Biochemist: The target is PqqD, the pyrroloquinoline quinone biosynthesis peptide chaperone from Actinomycetes: MERPVLGRGVRLIYDKTRQTHVVLHPEGVLVPNRTAVSVLELCDGVTTVPGIAEALGATYAGVREEEVGAVLARLAENGVVRWT

The starting antibody Fv is: VH: QVQLQQSDAELVKPGASVKISCKASGYTPKVLFFHWVKQKPEQGLEWIGYIRTNTGTTKYNEKFKGKATLTADKSSSTAYMQLNSLTSEDSAVYFCKMVFPNYWGQGTTLTVSS VL: DIVMTQSQKFMSTSLGNRVSVTCKASQNIDFHVAWFQQKPGQSPKTLIYSASKRHSGVPDRFTGSGSGTDFTLTINNVQSEDLAEYFCQQNRRYPLTFGGGTKLEIK

Structure prediction before any mutation:
Amino acid sequence: MERPVLGRGVRLIYDKTRQTHVVLHPEGVLVPNRTAVSVLELCDGVTTVPGIAEALGATYAGVREEEVGAVLARLAENGVVRWT
Amino acid sequence: QVQLQQSDAELVKPGASVKISCKASGYTPKVLFFHWVKQKPEQGLEWIGYIRTNTGTTKYNEKFKGKATLTADKSSSTAYMQLNSLTSEDSAVYFCKMVFPNYWGQGTTLTVSS
Amino acid sequence: DIVMTQSQKFMSTSLGNRVSVTCKASQNIDFHVAWFQQKPGQSPKTLIYSASKRHSGVPDRFTGSGSGTDFTLTINNVQSEDLAEYFCQQNRRYPLTFGGGTKLEIK
Repeated sequence: MERPVLGRGVRLIYDKTRQTHVVLHPEGVLVPNRTAVSVLELCDGVTTVPGIAEALGATYAGVREEEVGAVLARLAENGVVRWT
Repeated sequence: QVQLQQSDAELVKPGASVKISCKASGYTPKVLFFHWVKQKPEQGLEWIGYIRTNTGTTKYNEKFKGKATLTADKSSSTAYMQLNSLTSEDSAVYFCKMVFPNYWGQGTTLTVSS
Repeated sequence: DIVMTQSQKFMSTSLGNRVSVTCKASQNIDFHVAWFQQKPGQSPKTLIYSASKRHSGVPDRFTGSGSGTDFTLTINNVQSEDLAEYFCQQNRRYPLTFGGGTKLEIK
């Protein structure tokens, strides 16, 4: 069962100047959308993909598990997350 | 394993306030979502709201705005719910619930009696 | 608010039987339903999320089905430990709301 974690050298921080979260990547800075931020905050290397989807779906009204999976796949393609 | 320990049962008078705690121990994810749920005998379950511990962000059921105030202490992995201006309608068992891992606290019985 | 209606408050069955608990939403909630089990004197626990997905550790004799407004929790091969009250909950829209519950008795 896949357990996402932030990629090597990747950090999620709150940027006071932009008043939003940003992803610090060795190749630059990315500004994720709200859904991606929510997913990234749960990428701790221990929580499984179904676990992230369940947590967000049970807490944030209207969140679909499939949407979470798609967001994670895109983040992995971009090197923002990796699988453990 | 993760455990949620809630504070002890309370017997209070109408008009008072009470603060119920919910402490997570064991494995603790970086971000915790604590939900609060009210259960009255014969009336089922009502969702009060949630709090996210790392930011203090809350969402309330409109029915409980002004009645309940949710706070958290990130450093101790503890969530709190304060209930104000208590009446007999507030007598219930109150549960905290963490969504992932999916654990419920043991419940805190609140009795409001004159 | 979305009202979740469990029309049967009580159900009675025998060991080994199949029982179905139903839940109806007042409006379309797609698949945004969870089912909870609460045994006497205990706190609830999650059985099903997203209408049909079993939570970790839940026996496969518990299944969820339905979409839109009509949802069913089916318990196959009922066991003595299934004596409990069962609640549905929607999480399509705030506030999150529960059904009124169905108490299952085992003869």

Where is the site?

Structural biologist: It spans helix and loop residues from target Glu41 to about Glu65, though the starting design has no reliable pose. All structures and binding effects here are computed, not measured. Numbering is sequential along each chain, and antibody residues carry HC or LC for heavy or light chain.

Biochemist: Each round is compared with the reference, the best design so far. What should HC H35A with LC R92Y and Y94N do to engagement?

Structural biologist: Probably weaken it, so the starting design remains the reference. Neither has a dependable pose, so contacts cannot explain the difference.

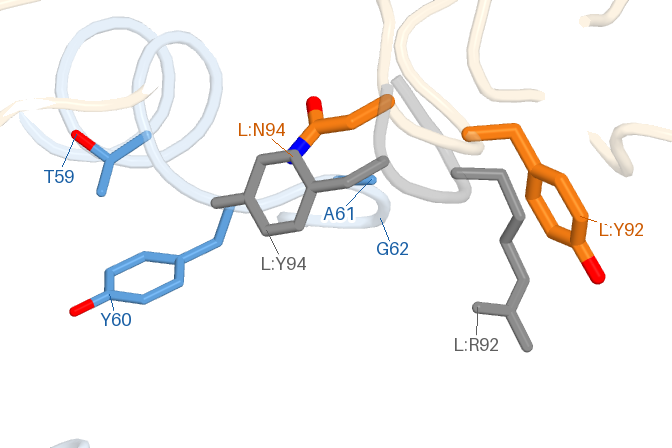
LC Y94N and R92Y near target Thr59 to Gly62, with old side chains gray, new ones orange and target residues blue. In every panel, a dashed line is a polar contact in that particular model; the text follows the consensus of the predictions, so the two can differ.

Biochemist: Can LC F31Y with R92M be regarded as beneficial?

Structural biologist: Yes, it is predicted to help, and both replacements enter the reference. A defined pose emerges, with LC Tyr31 hydrogen-bonding to target Glu66 and the backbone of Glu65. LC Met92 makes a backbone-to-backbone hydrogen bond with target Gly62, which need not depend on methionine. Either replacement could be responsible.

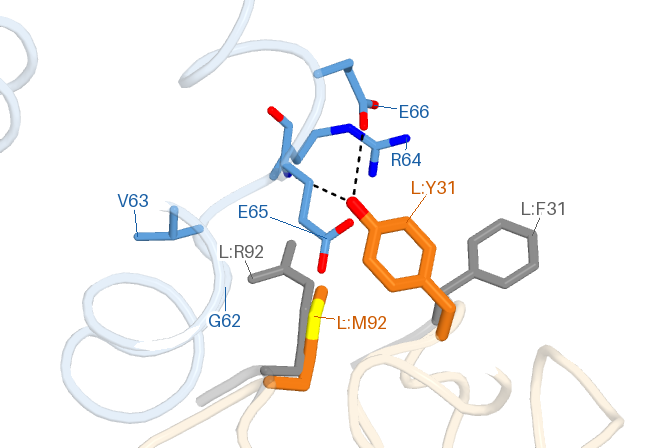
LC F31Y and R92M with target Gly62 to Glu66.

Biochemist: Does the HC F100P variant hold on as well as before?

Structural biologist: Far better, by prediction, and it becomes the reference. In CDR-H3, HC Phe100 lay against target Thr47, Gly51 and Ala55, whereas proline rests on Leu42 and Ala55. HC Asn102 gains a hydrogen bond to target Glu54, although LC Asp30 loses its salt bridge to Arg64. The compact, rigid ring may set the loop in a shape that fits the helices.

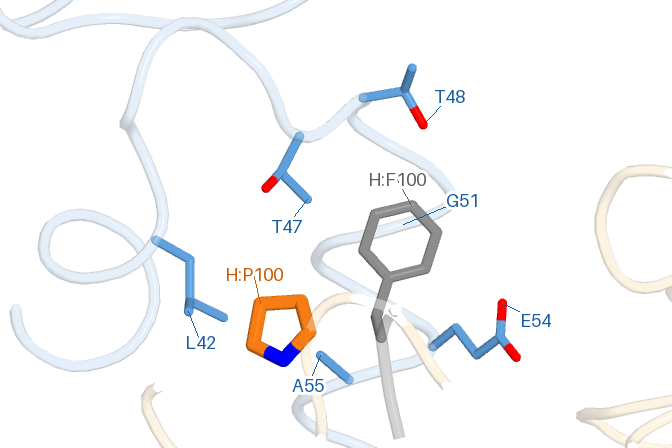
HC F100P with target Leu42, Thr47, Gly51 and Ala55.

Biochemist: What do you expect from HC F33M and V99N with LC R93H?

Structural biologist: Probably much weaker engagement, so none is kept. HC Phe33 covered target Thr59 and Tyr60, but methionine finds no lasting contact. HC Asn99 keeps valine's contact with target Ala55 and adds a hydrogen bond to Glu54, while LC position 93 stays marginal. The pose shifts, and HC His35 and Tyr50 leave target Thr59, a loss that may outweigh the new bond.

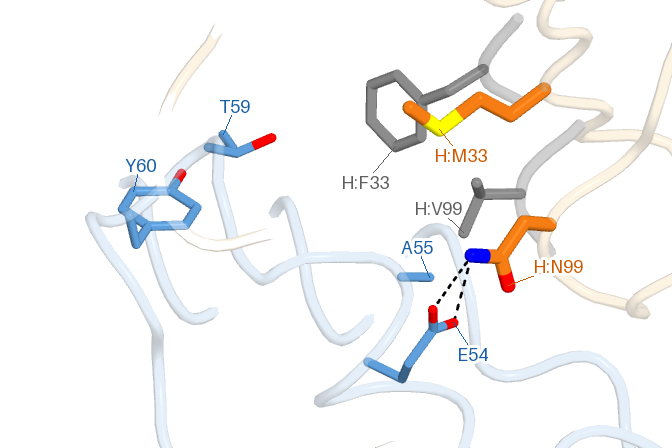
HC V99N and F33M with target Glu54, Ala55, Thr59 and Tyr60.

Biochemist: Is HC P100V with LC K53R and Y94V beneficial?

Structural biologist: No, it is predicted to be very detrimental and is dropped. HC Val100 trades target Leu42 for Thr47 and Gly51, while LC Arg53 preserves the salt bridge to target Glu65. LC Tyr94 packed against target Tyr60 and Ala61 and hydrogen-bonded to the backbone of Thr59 and Ala61. Valine, short and nonpolar, only grazes Ala58.

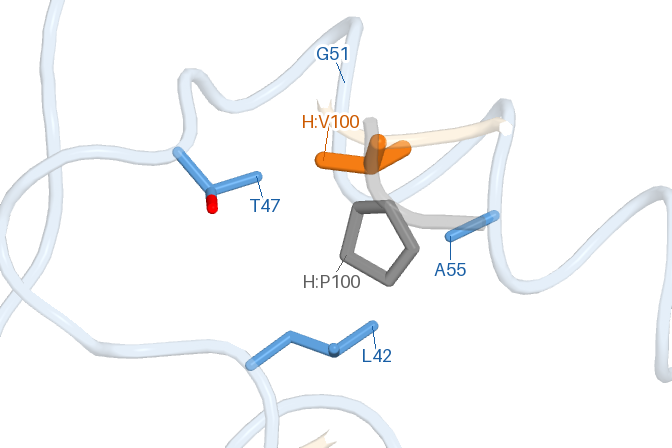
HC P100V with target Leu42, Thr47, Gly51 and Ala55.

Biochemist: With LC Y31K and Y94F, does the antibody hold on as well?

Structural biologist: No, its modelled hold is far weaker, and the reference stands. LC Lys31 loses tyrosine's bonds to target Glu65 and Glu66. LC Phe94 still lies against target Tyr60 and Ala61 but, lacking a hydroxyl, makes neither backbone hydrogen bond. This round cannot separate the two losses.

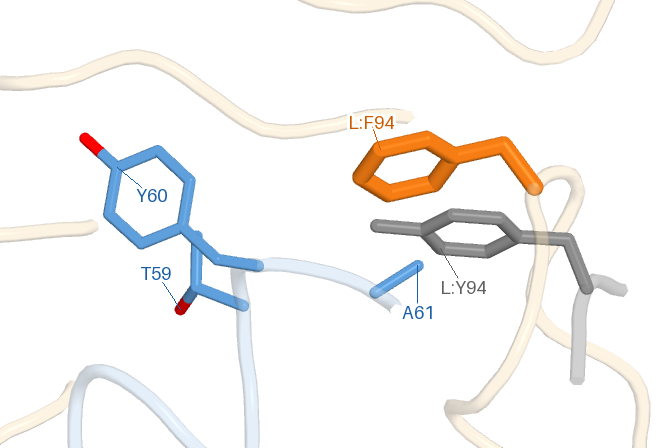
LC Y94F with target Thr59, Tyr60 and Ala61.

Biochemist: Predict the consequence of LC K53R alone.

Structural biologist: Probably no real change, so lysine stays. Both positive side chains form a salt bridge with target Glu65, and arginine's extra packing there brings no evident gain. That suggests the earlier loss involving K53R came from its companions.

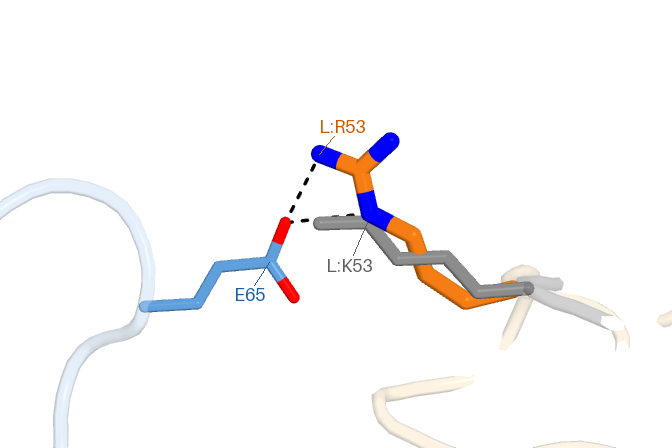
LC K53R with target Glu65.

Biochemist: Would HC F33T with LC N91E and R93W count as beneficial?

Structural biologist: No, the predicted harm is large, and they are discarded. No reliable pose remains, so I can only infer why. Threonine removes the HC ring covering target Thr59 and Tyr60. LC Asn91 bonded to the backbone of target Gly57 and Gly62, where a longer, charged glutamate may fit poorly. LC Arg93 only brushed target Ala61.

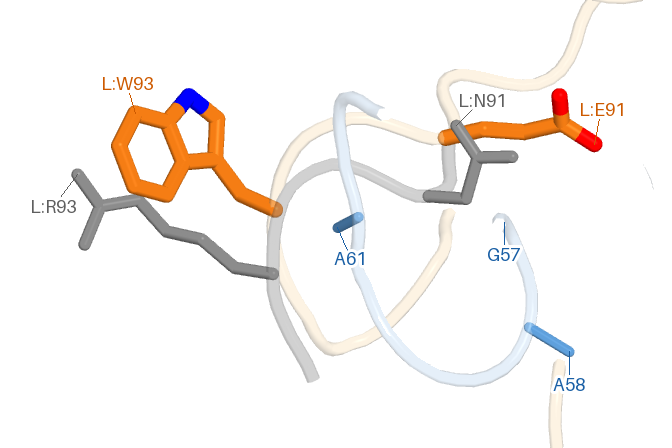
LC N91E and R93W near target Gly57, Ala58 and Ala61.

Biochemist: Does HC V99L with LC N91S and L96F preserve the hold?

Structural biologist: Yes, and it is computed to be better, so all three join the reference. HC Leu99 reaches target Ala58 as well as Ala55. LC Ser91 retains the bonds to target Gly57 and Gly62. LC Leu96 hardly reached target Ala58, whereas phenylalanine lies against Thr59, Tyr60 and Ala61. Fuller hydrophobic packing plausibly explains the shared gain.

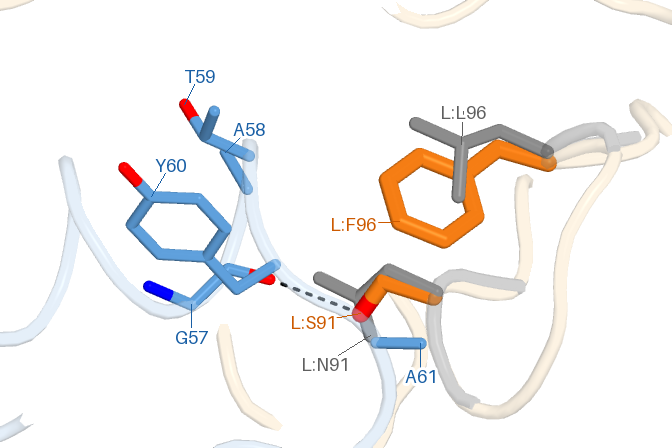
LC N91S and L96F with target Gly57 to Ala61.

Biochemist: What is the likely consequence of LC Y31R?

Structural biologist: Probably little change, and it is not adopted. Arginine makes no persistent contact, so the bonds to target Glu65 and Glu66 go, as does the LC Lys53 salt bridge. LC His32 gains a bond to the backbone of target Val63. Tyrosine's bonds seem dispensable, which points toward Y94F in the earlier loss with Y31K.

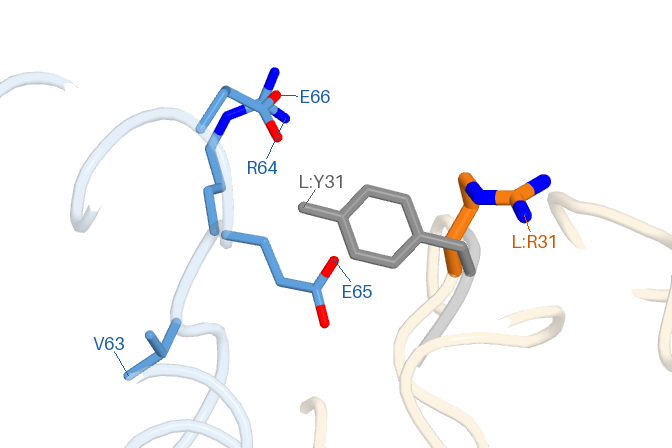
LC Y31R with target Val63 to Glu66.

Biochemist: Can LC H55R, S91E and F96H be considered beneficial?

Structural biologist: No, they are predicted to be strongly detrimental and are rejected. The pose becomes uncertain. These replacements alter the histidine bonded to target Glu54, the serine beside Gly57 and Gly62, and the ring on Thr59 to Ala61. Both variants with LC Glu91 lose their pose, though neither isolates it.

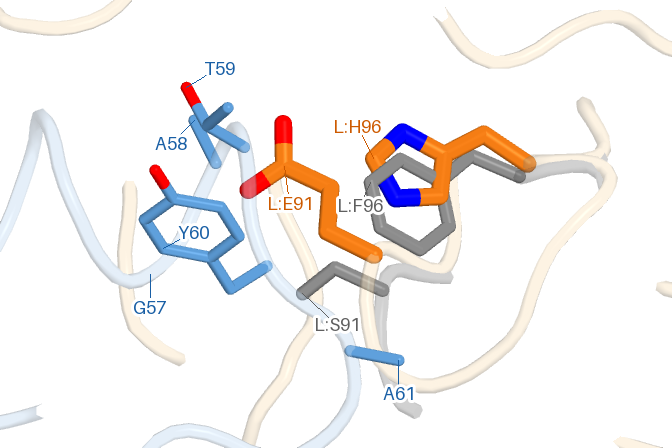
LC S91E and F96H, laid onto the earlier design's pose, with target Gly57 to Ala61.

Biochemist: Does the variant with HC P29K, HC N54P and LC Y31F hold on as well?

Structural biologist: About as well, by prediction, so the reference is unchanged. HC Pro29 rested on target Asp44 and Val46, whereas lysine forms a salt bridge with Asp44 and a hydrogen bond to Thr47. HC Pro54 gives up asparagine's bond to target Glu41, and LC Phe31 loses tyrosine's bonds. Gains and losses may cancel, or all be minor.

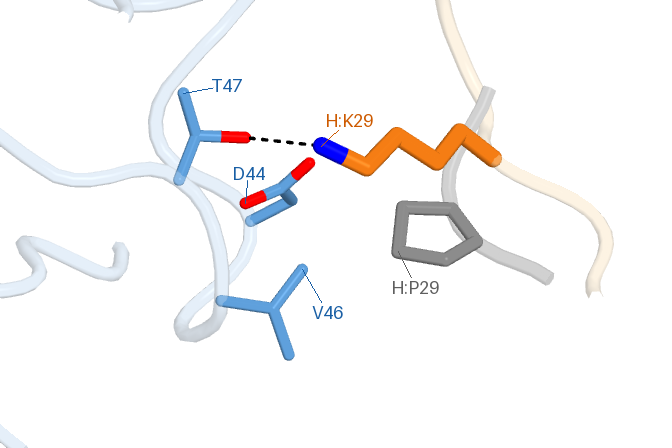
HC P29K with target Asp44, Val46 and Thr47.

Biochemist: Predict the effect of HC N54H and P100L with LC D30L.

Structural biologist: Probably far weaker engagement, and none is carried forward. HC His54 loses the bond to target Glu41, and LC Leu30 loses a faint contact with target Arg64. HC Leu100 touches target Leu42, Thr47 and Ala55, just as proline does in the reference. These contacts hardly explain so large a drop, but losing proline's backbone constraint might.

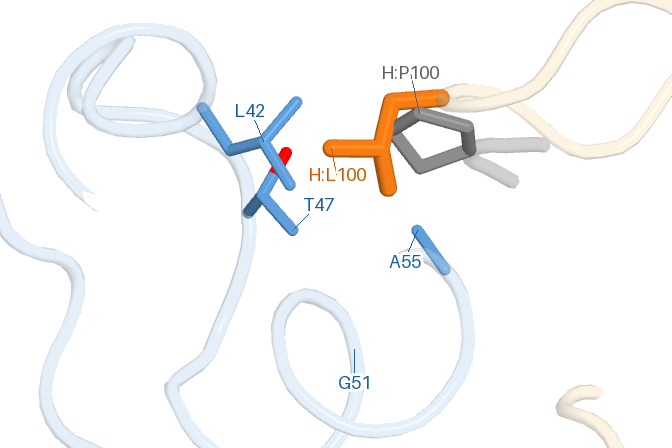
HC P100L with target Leu42, Thr47, Gly51 and Ala55.

Biochemist: Is HC L32F with LC S50T beneficial?

Structural biologist: No, it looks inconsequential in the predictions and is set aside. HC Phe32 loses leucine's contact with target Leu42, and LC Thr50 only skims target Glu65, to which serine hydrogen-bonded. Neither contact appears essential.

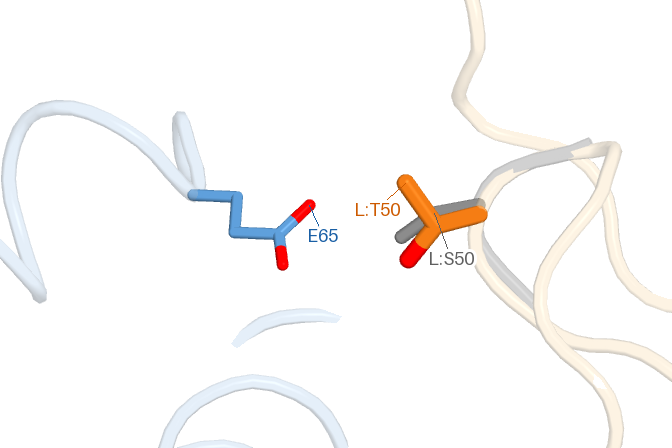
LC S50T with target Glu65.

Biochemist: With HC H35M and LC Y31L and Y94M, is the hold maintained?

Structural biologist: No, it is expected to be far weaker, so the reference stays. There is no trustworthy pose. HC His35 packed and hydrogen-bonded with target Thr59, and LC Tyr94 bonded to the backbone of that same stretch. Methionine is a poor substitute for either polar ring. Since LC position 31 tolerates other changes, I suspect those two replacements more.

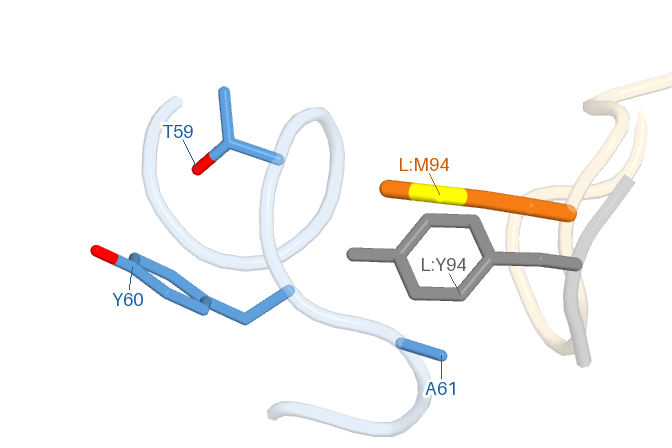
LC Y94M near target Thr59, Tyr60 and Ala61.

Biochemist: What should HC P29F with P100V do?

Structural biologist: Probably weaken engagement, so both prolines remain. HC Phe29 keeps target Val46 but loses Asp44, and HC Val100 keeps target Leu42 but loses Thr47 and Ala55. Every variant giving up HC Pro100 fares worse, though always with other replacements present.

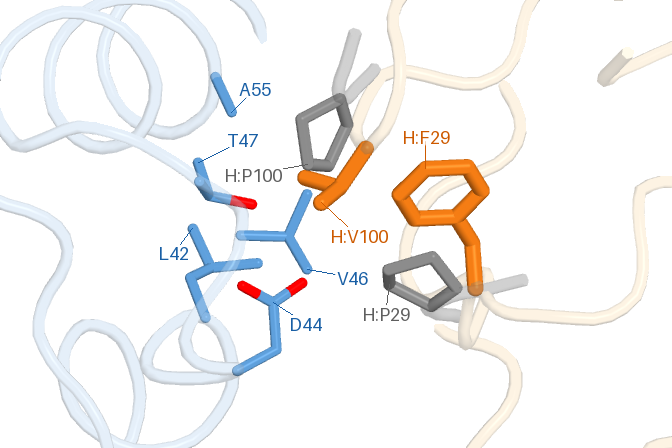
HC P100V and P29F with target Leu42, Asp44, Val46, Thr47 and Ala55.

Biochemist: Can HC R52K with LC Y31F and H32N be regarded as beneficial?

Structural biologist: Yes, a benefit is predicted, and this becomes the reference. HC Lys52 keeps arginine's salt bridge to target Glu41, while LC Phe31 makes no stable contact. LC His32 packed against target Gly62 and Val63; asparagine stays on Gly62 and hydrogen-bonds to the Val63 backbone. That bond may help, but LC Ser50 and Lys53 lose their polar links to target Glu65, so contacts leave the gain partly unexplained.

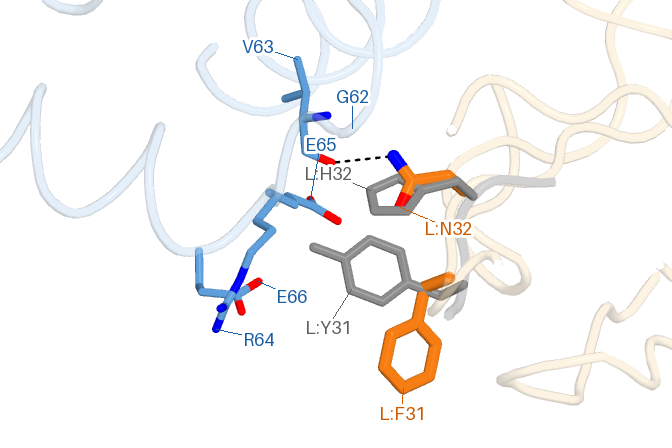
LC H32N and Y31F with target Gly62 to Glu66.

Biochemist: Which design is best overall?

Structural biologist: That one, with a confidently modelled interface and far better predicted engagement than the start. It carries HC R52K, V99L and F100P, plus LC H32N, N91S, R92M and L96F, with LC position 31 back to phenylalanine.

Its sequence is: VH: QVQLQQSDAELVKPGASVKISCKASGYTPKVLFFHWVKQKPEQGLEWIGYIKTNTGTTKYNEKFKGKATLTADKSSSTAYMQLNSLTSEDSAVYFCKMLPPNYWGQGTTLTVSS VL: DIVMTQSQKFMSTSLGNRVSVTCKASQNIDFNVAWFQQKPGQSPKTLIYSASKRHSGVPDRFTGSGSGTDFTLTINNVQSEDLAEYFCQQSMRYPFTFGGGTKLEIK

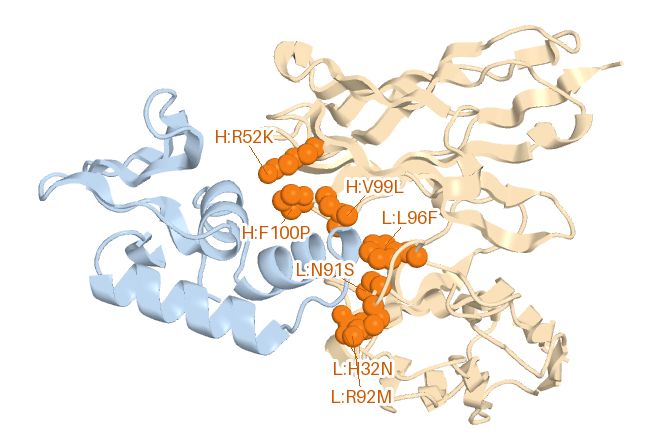
The final complex, with the target pale blue, the antibody pale orange and side chains differing from the start as orange spheres.

Biochemist: So what does this target want from a binder?

Structural biologist: The predictions favor aromatic rings around target Thr59 to Ala61: HC Phe33 and LC Phe96 for packing, and HC His35 and LC Tyr94 for hydrogen bonds too. They favor compact nonpolar residues against target Leu42, Ala55 and Ala58, namely HC Leu99 and especially Pro100, the only gain traced to a single replacement. Small, neutral polar residues at LC 91 and 32 suit the target backbone at Gly57, Gly62 and Val63. In the final model, HC Lys52 pairs with target Glu41, and HC Asn102 and LC His55 hydrogen-bond to Glu54.

LC position 31 and the bonds to target Glu65 appear negotiable. The predictions argue against replacing HC Pro100, stripping the rings or hydrogen bonds around target Thr59, or placing glutamate at LC 91, although those warnings all rest on combined replacements.